# Nanobody variants against a Lysinibacillus YozE family protein

Target, a YozE family protein from Lysinibacillus: MTFKKWIQQFINEDSPRGDLAVDVRDDAPFPNSKIYREIYDYLSRVGASELYMQSFYRAWKTYKGEIK

Starting nanobody (numbered sequentially, not by an antibody scheme): EVQLLESGGGLVQAGDSLRLSCAASGRSIQGRAYGWFRQAPGKEREFVAAIKGIRGNTYYADSVKGRFTISRDNAKNTVYLQMNSLKPEDTAIYYCAADLRGDGDTVFIAEGYDYWGQGTQVTVSS

The predicted pose of the binder on its target:
Amino acid sequence: MTFKKWIQQFINEDSPRGDLAVDVRDDAPFPNSKIYREIYDYLSRVGASELYMQSFYRAWKTYKGEIK
Amino acid sequence: EVQLLESGGGLVQAGDSLRLSCAASGRSIQGRAYGWFRQAPGKEREFVAAIKGIRGNTYYADSVKGRFTISRDNAKNTVYLQMNSLKPEDTAIYYCAADLRGDGDTVFIAEGYDYWGQGTQVTVSS
């Protein structure tokens, strides 16, 4: 299961992870990937702020811990 | 939760420009949707502009297209509304709003926004 698919379960959360879920759902070019670096590079290229990247990193840590 | 603080309102002449600011804290402005609404005395609150998503897609009410520009500064976590060619009918309290629970199909509707600033007065004299 890719990060893009995994994050969708949090769409209704009132949290930075929920914000990311909605943004990913609505962002067709968002990488459908299991690889941190590919998603990080995409977010960097589209101008994600440090605050946004922190939200991504936290969500990624949970994803990696749940998905081997 | 997000806190929104508007500034930059004032009294100006028709044809002048103003830039409104909406400083956000608690969440990144780069997620979901942030918008501007306005309310004139005796009227309903109406949609003005919104910016949405990672890439910052923009939306405008027909009455302001070509005159107003919404933008954001991600480093300052601030949303702006540049208002050019102001008219007396632009006189209103301008509110910044955040859609942190809804979906993007409701960017035009006040009910789609969960968090609101206190508002800043813009008055345009003829």
């Amino acid at each position: 299961m890719t990060f893009k698919k995994w994050i969708q379960q949090f769409i209704n959360e009132d949290s930075p992870r929920g914000d990311l879920a909605v943004d990913v759902r609505d962002d067709a070019p968002f990488p459908n990937s299991k690889i941190y670096r590919e998603i990080y590079d995409y977010l960097s290229r589209v101008g994600a702020s440090e605050l946004y990247m922190q939200s991504f990193y936290r969500a990624w840590k949970t994803y990696k811990g749940e998905i081997k | 939760e997000v806190q929104l603080l508007e500034s930059g309102g004032g009294l100006v002449q028709a044809g002048d420009s103003l830039r409104l600011s909406c400083a956000a804290s608690g969440r990144s402005i780069q997620g979901r949707a942030y918008g501007w609404f306005r309310q004139a005395p005796g009227k309903e609150r109406e949609f003005v502009a919104a910016i949405k998503g990672i890439r910052g897609n923009t939306y405008y009410a027909d009455s302001v297209k070509g005159r107003f520009t919404i933008s954001r500064d991600n480093a300052k976590n601030t949303v702006y509304l540049q208002m050019n060619s102001l008219k007396p009918e632009d006189t209103a309290i301008y509110y910044c709003a955040a859609d942190l629970r809804g979906d993007g199909d409701t960017v035009f509707i006040a009910e789609g926004y969960d968090y609101w600033g206190q508002g800043t007065q813009v008055t345009v004299s003829s």

All structures and effects on binding described here were computed, not measured experimentally.

## 1. I54→Y, D103→Q

Swapping I54→Y in CDR2 and D103→Q in CDR3 decreased predicted affinity. In the parent sequence, I54 lay against target D23, V46 and Y52, while D103 only grazed target R25. The variant could not be placed reliably on the target. Tyrosine may have been too bulky for the space isoleucine filled, though the two swaps were not separated.

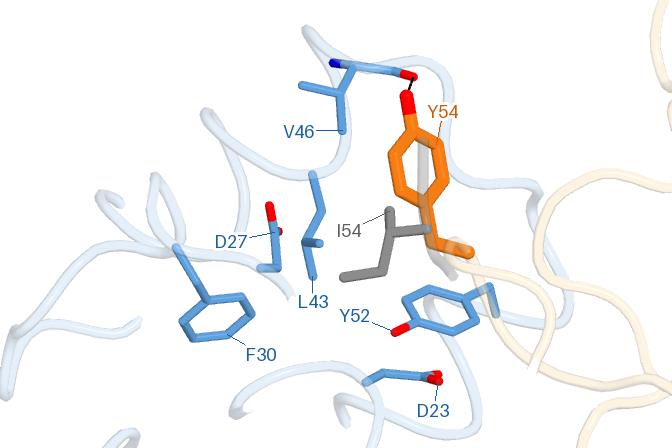
I54→Y near target D23, V46 and Y52, with the old side chain gray, the new one orange and target residues blue. Dashes in these pictures mark polar contacts in a single prediction; the text counts only contacts that most of the models share.

## 2. R32→I, G53→N

Predicted affinity also decreased with R32→I in CDR1 and G53→N in CDR2. R32 had formed a salt bridge with target D19, rested against V22 and hydrogen-bonded to the backbone of E13 and G18. G53 had just brushed target D23. No dependable binding geometry emerged, plausibly because isoleucine offers neither arginine's charge nor its side-chain hydrogen bonds.

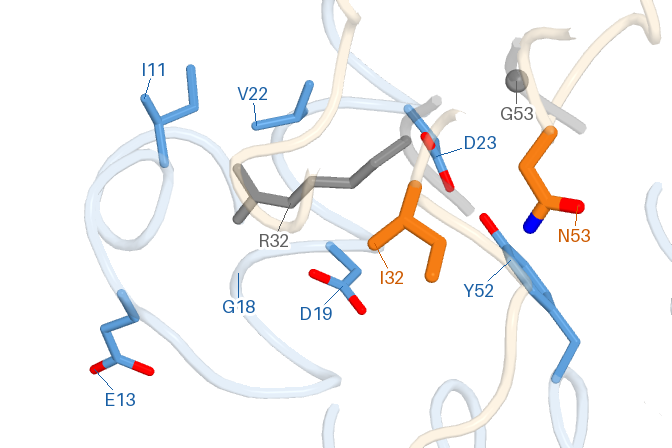
R32→I and G53→N overlaid on the earlier design's pose, near target E13, G18, D19, V22 and D23.

## 3. Q30→F, Y34→R, I54→L

Together, Q30→F, Y34→R and I54→L increased predicted affinity. In CDR1, binder F30 gave up glutamine's hydrogen bonds to the backbone of target G47 and S49, and lay across V46, G47, A48 and Y52, a largely nonpolar patch suited to an aromatic ring. L54 stayed against target D23 but traded V46 and Y52 for D27 and the target's own F30. Position 34 made no consistent contact before or after.

New hydrogen bonds joined the binder's G31 backbone to target D23, and framework N74 to the target's G47 backbone. Binder R27, R55 and Y115 lost their contacts with target P16, D27 and D14, respectively. Better nonpolar packing may have outweighed those losses, but no single swap can take the credit. This variant became the parent sequence.

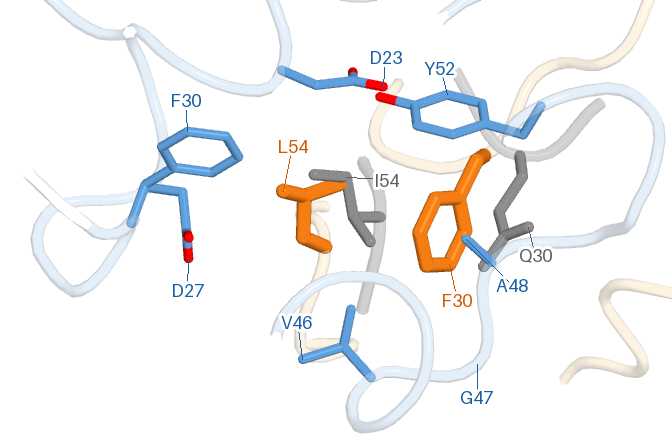
I54→L and Q30→F among target D23, D27, F30, V46, G47, A48 and Y52.

## 4. R27→K, L54→T

Combining R27→K in CDR1 with L54→T sharply decreased predicted affinity and left the complex uncertain. R27 had made salt bridges with target D14 and D19. Lysine keeps the charge but lacks the broad guanidinium group that can span neighboring carboxylates. The smaller, more polar threonine probably also covered less of the target surface around D23, D27 and F30.

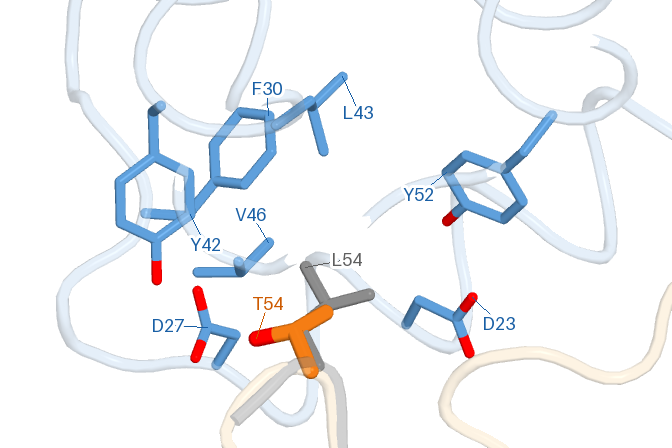
L54→T overlaid on the earlier design's pose, near target D23, D27 and F30.

## 5. R27→K, F30→N

A large decrease in predicted affinity followed R27→K paired with F30→N. The model found no convincing placement. Besides altering the partner of target D14 and D19 again, this variant replaced the ring covering target V46 through A48 and Y52 with a short amide, probably a poor match for that patch.

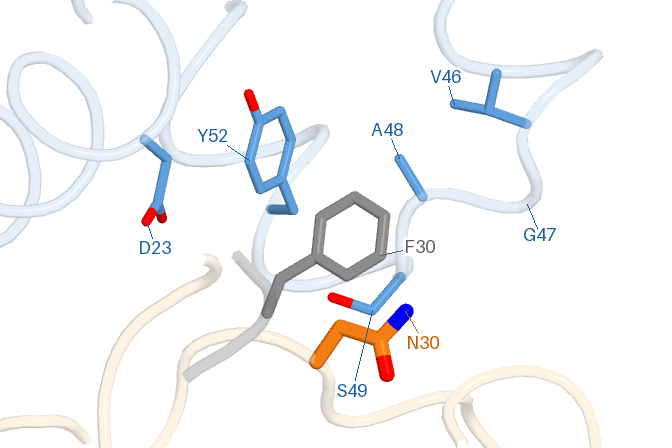
F30→N beside target V46, G47, A48 and Y52.

## 6. R27→W, S28→E, F30→Y

The CDR1 swaps R27→W, S28→E and F30→Y greatly decreased predicted affinity, with no trustworthy arrangement of the chains. Tryptophan could not replace R27's salt bridges, glutamate put a charge where S28 had touched target L51, and tyrosine added a hydroxyl to the ring lying against target Y52. Any of these could have contributed.

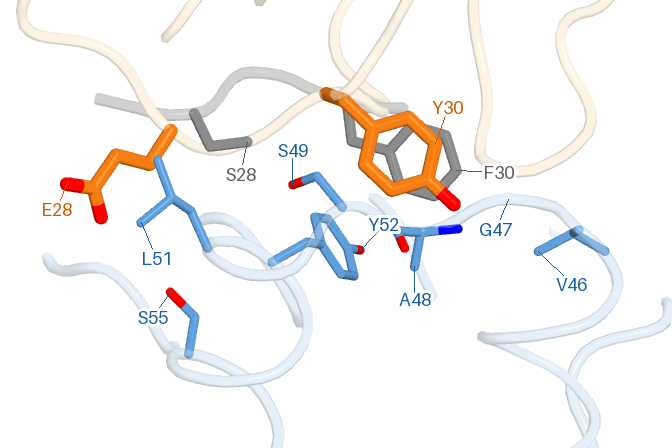
F30→Y and S28→E near target V46, A48, L51 and Y52.

## 7. F30→Q, L54→I, D103→T

With F30→Q, L54→I and D103→T, predicted affinity decreased and the binding mode was unresolved. The first two swaps restored starting residues, removing the ring against target Y52 and the leucine against target F30. D103 had only skimmed target R25, so the reversions seem the likelier cause.

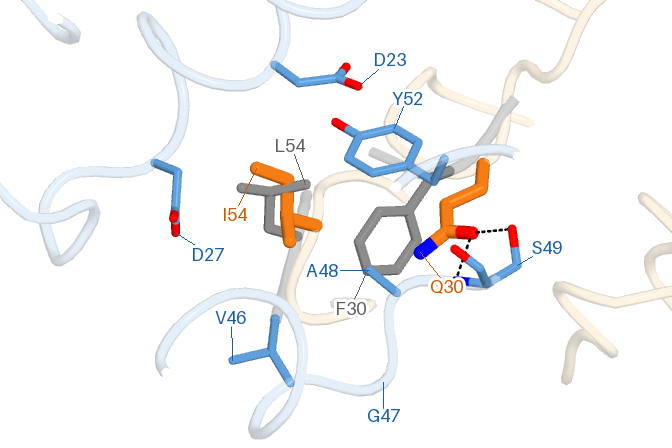
L54→I and F30→Q near target D23, D27, V46, A48 and Y52.

## 8. R55→W, G102→A

Predicted affinity increased with R55→W in CDR2 and G102→A in CDR3. Where arginine had leaned on target P29, tryptophan lay against Y42 and V46 and hydrogen-bonded to Y42. A102 kept glycine's backbone hydrogen bond to target R25. Binder R27 also regained target P16, and S28 now touched target Y52. The indole's packing or a less flexible CDR3 could each have helped. Both swaps were carried forward.

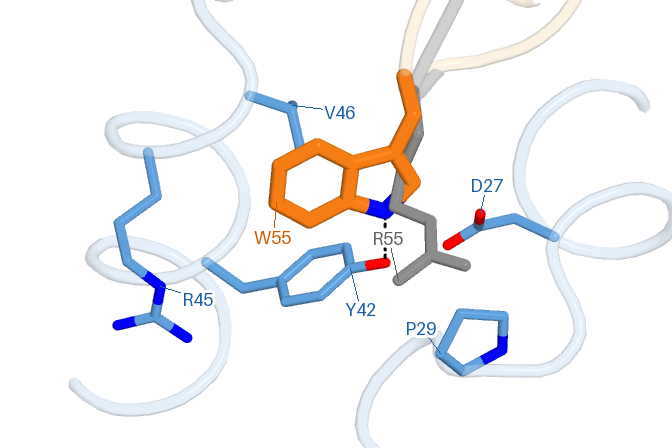
R55→W near target P29, Y42 and V46.

## 9. L54→I, W55→N, A102→G

The combination L54→I, W55→N and A102→G decreased predicted affinity substantially. I54 still touched target D23, D27 and V46 but no longer reached the target's F30. N55 left target Y42 and V46 and merely grazed D27 and P29, while G102 preserved the backbone bond to R25. Binder R27 also slipped off target S15 and P16, and S28 off Y52. Thinner packing in both CDR1 and CDR2 is a plausible explanation.

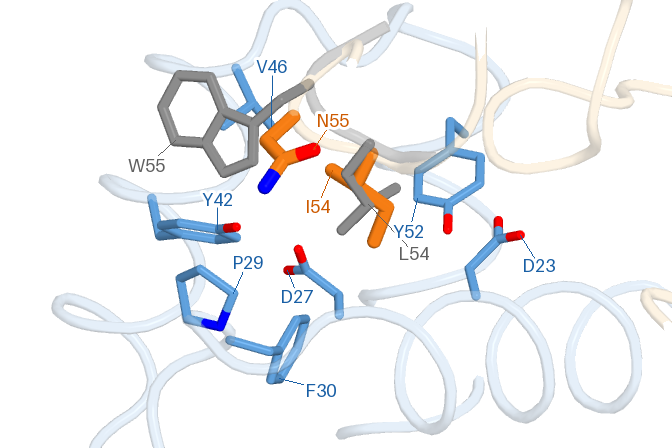
L54→I and W55→N near target D27, P29, F30, Y42 and V46.

## 10. S28→H, R32→N

S28→H with R32→N produced a steep decrease in predicted affinity, and no reliable complex. Neutral asparagine could not reproduce R32's salt bridge with target D19 and was probably too short to cover V22. Histidine may also have crowded target Y52, which serine had touched.

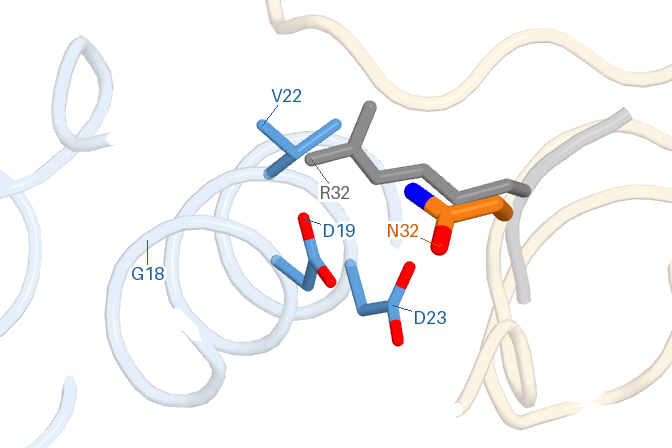
R32→N beside target G18, D19, V22 and D23.

## 11. R27→Q, S28→L, R32→K

Predicted affinity decreased heavily for R27→Q, S28→L and R32→K, and the nanobody's position was uncertain. This variant removed both arginines that had paired with target D19, including the one reaching D14, and enlarged the side chain next to target Y52. Weaker pairing with the acidic patch probably contributed.

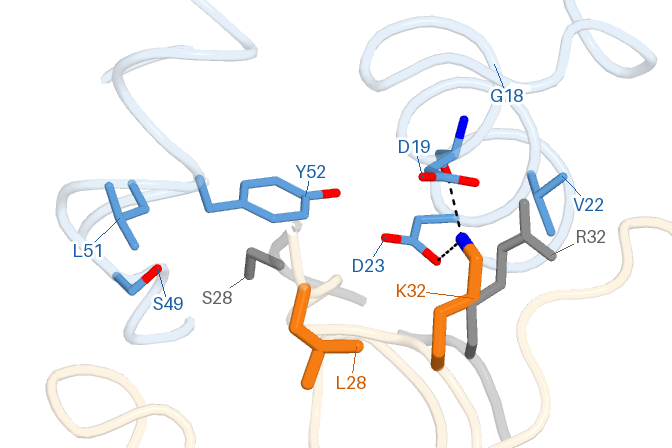
R32→K and S28→L near target D19, V22, D23, L51 and Y52.

## 12. S28→A, F30→M, G31→K

Introducing S28→A, F30→M and G31→K strongly decreased predicted affinity, without a credible docked structure. The first two swaps changed residues lying against target Y52, replacing the flat ring with a flexible chain at position 30. G31 had bonded to target D23 through its backbone, and a lysine there may have distorted the loop despite its complementary charge.

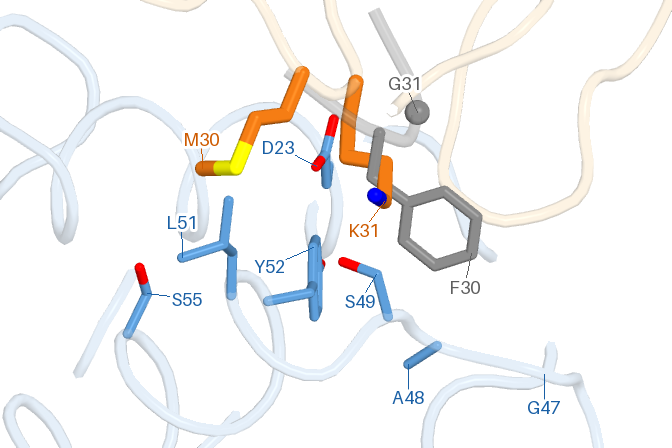
F30→M and G31→K near target D23, G47, A48 and Y52.

## 13. S28→R, I29→L

For S28→R and I29→L, the decrease in predicted affinity was large, and the interface could not be modelled with confidence. Arginine may not have fitted where serine met target Y52. I29 had hardly touched target D19, so any effect of leucine might have come through the shape of CDR1.

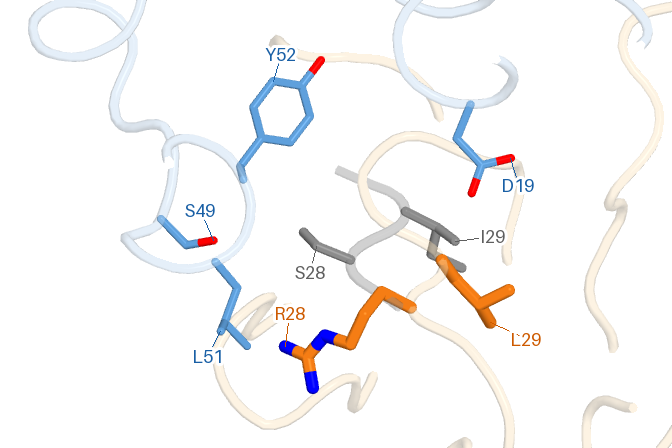
S28→R and I29→L near target D19, L51 and Y52.

## 14. R32→K, L54→M

Pairing R32→K with L54→M decreased predicted affinity by a wide margin. K32 stayed against target D19 and V22 and hydrogen-bonded to the D19 backbone, but its salt bridge moved from D19 to D23. M54 kept leucine's contacts and added target V24 and L43. Meanwhile, binder R27 lost target S15 and P16, and S28 lost Y52. The wider reach at position 54 may not have compensated for a less well seated CDR1.

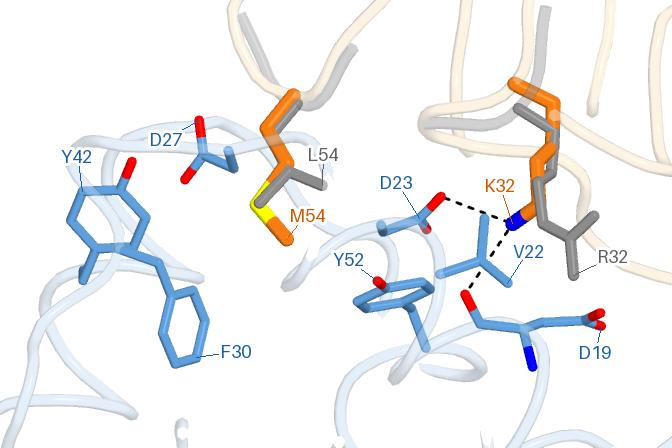
L54→M and R32→K near target D19, V22, D23, D27 and F30.

## 15. F30→Q, L54→I

Reverting F30→Q and L54→I, this time with no other swap, markedly decreased predicted affinity. That supports the value of phenylalanine and leucine as a pair, presumably through their packing around target Y52 and target F30. The variant had no well-defined placement, although the starting design had one with these same residues, a difference the contacts do not explain.

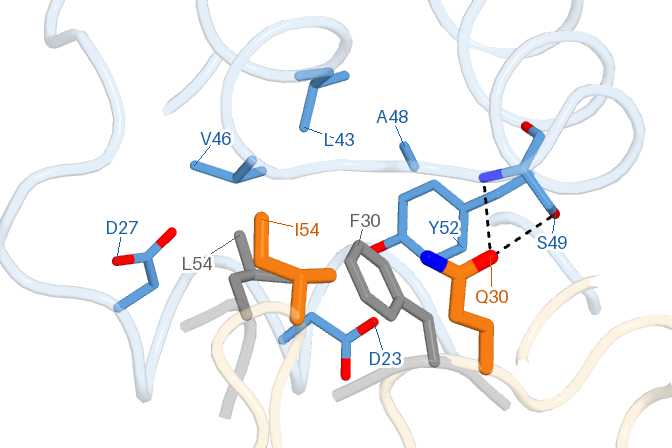
L54→I and F30→Q near target D23, D27, V46, A48 and Y52.

## 16. S28→T, W55→R, G104→Y

S28→T, W55→R and G104→Y increased predicted affinity, and all were kept. T28 held serine's contact with target Y52. R55 returned to target P29, giving up tryptophan's contacts with Y42 and V46, and CDR3 position 104 had no persistent contact either way. Binder R27 lost its packing against target S15, P16 and D19 but kept its salt bridges. These contacts do not account for the gain, though they show that tryptophan at 55 was dispensable here.

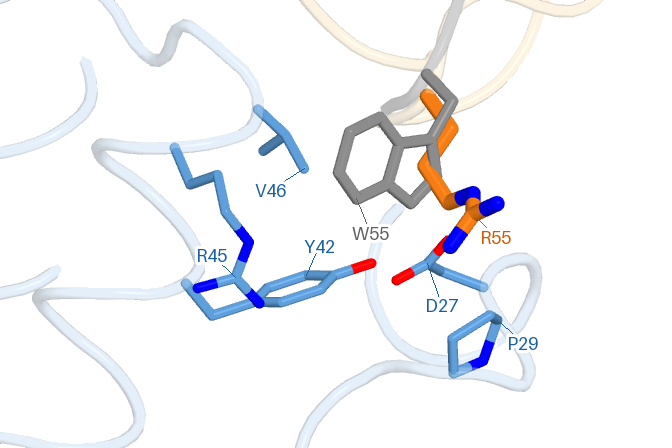
W55→R near target P29, Y42 and V46.

## What the predictions favor against this target

Variant 16 was the best overall, with a confidently modelled interface and a large increase in predicted affinity over the start. It carried S28→T, Q30→F, Y34→R, I54→L, G102→A and G104→Y.

Final sequence: EVQLLESGGGLVQAGDSLRLSCAASGRTIFGRARGWFRQAPGKEREFVAAIKGLRGNTYYADSVKGRFTISRDNAKNTVYLQMNSLKPEDTAIYYCAADLRADYDTVFIAEGYDYWGQGTQVTVSS

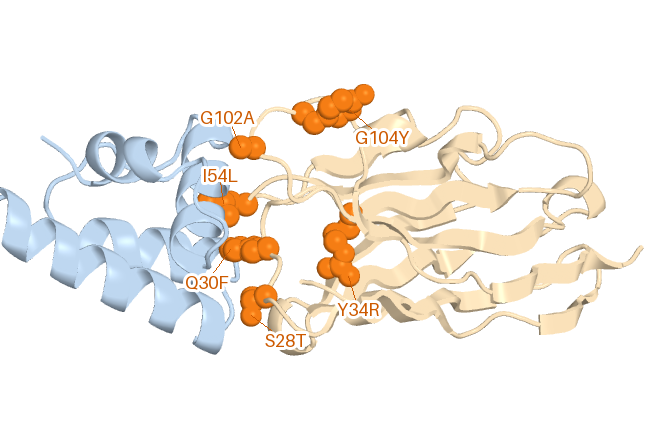
The final complex, with the target pale blue, the binder pale orange and side chains that differ from the start shown as orange spheres.

The predictions favor an interface carried mainly by CDR1, with arginines at binder positions 27 and 32 facing the target's acidic D14 and D19, and phenylalanine at 30 covering target V46 through A48 and Y52. They favor a small serine or threonine at 28 and leucine at 54, reaching the target's F30. Position 55 accepted arginine or tryptophan. Hydrogen bonds from the binder's G31 and A102 backbones to target D23 and R25, and from N74 to the target's G47 backbone, completed the modelled interface.

Because swaps were always combined, the cautions are inferences. The predictions argue against replacing either CDR1 arginine, even with lysine, putting bulky or charged residues at 28 or 31, or giving up the phenylalanine at 30 and leucine at 54.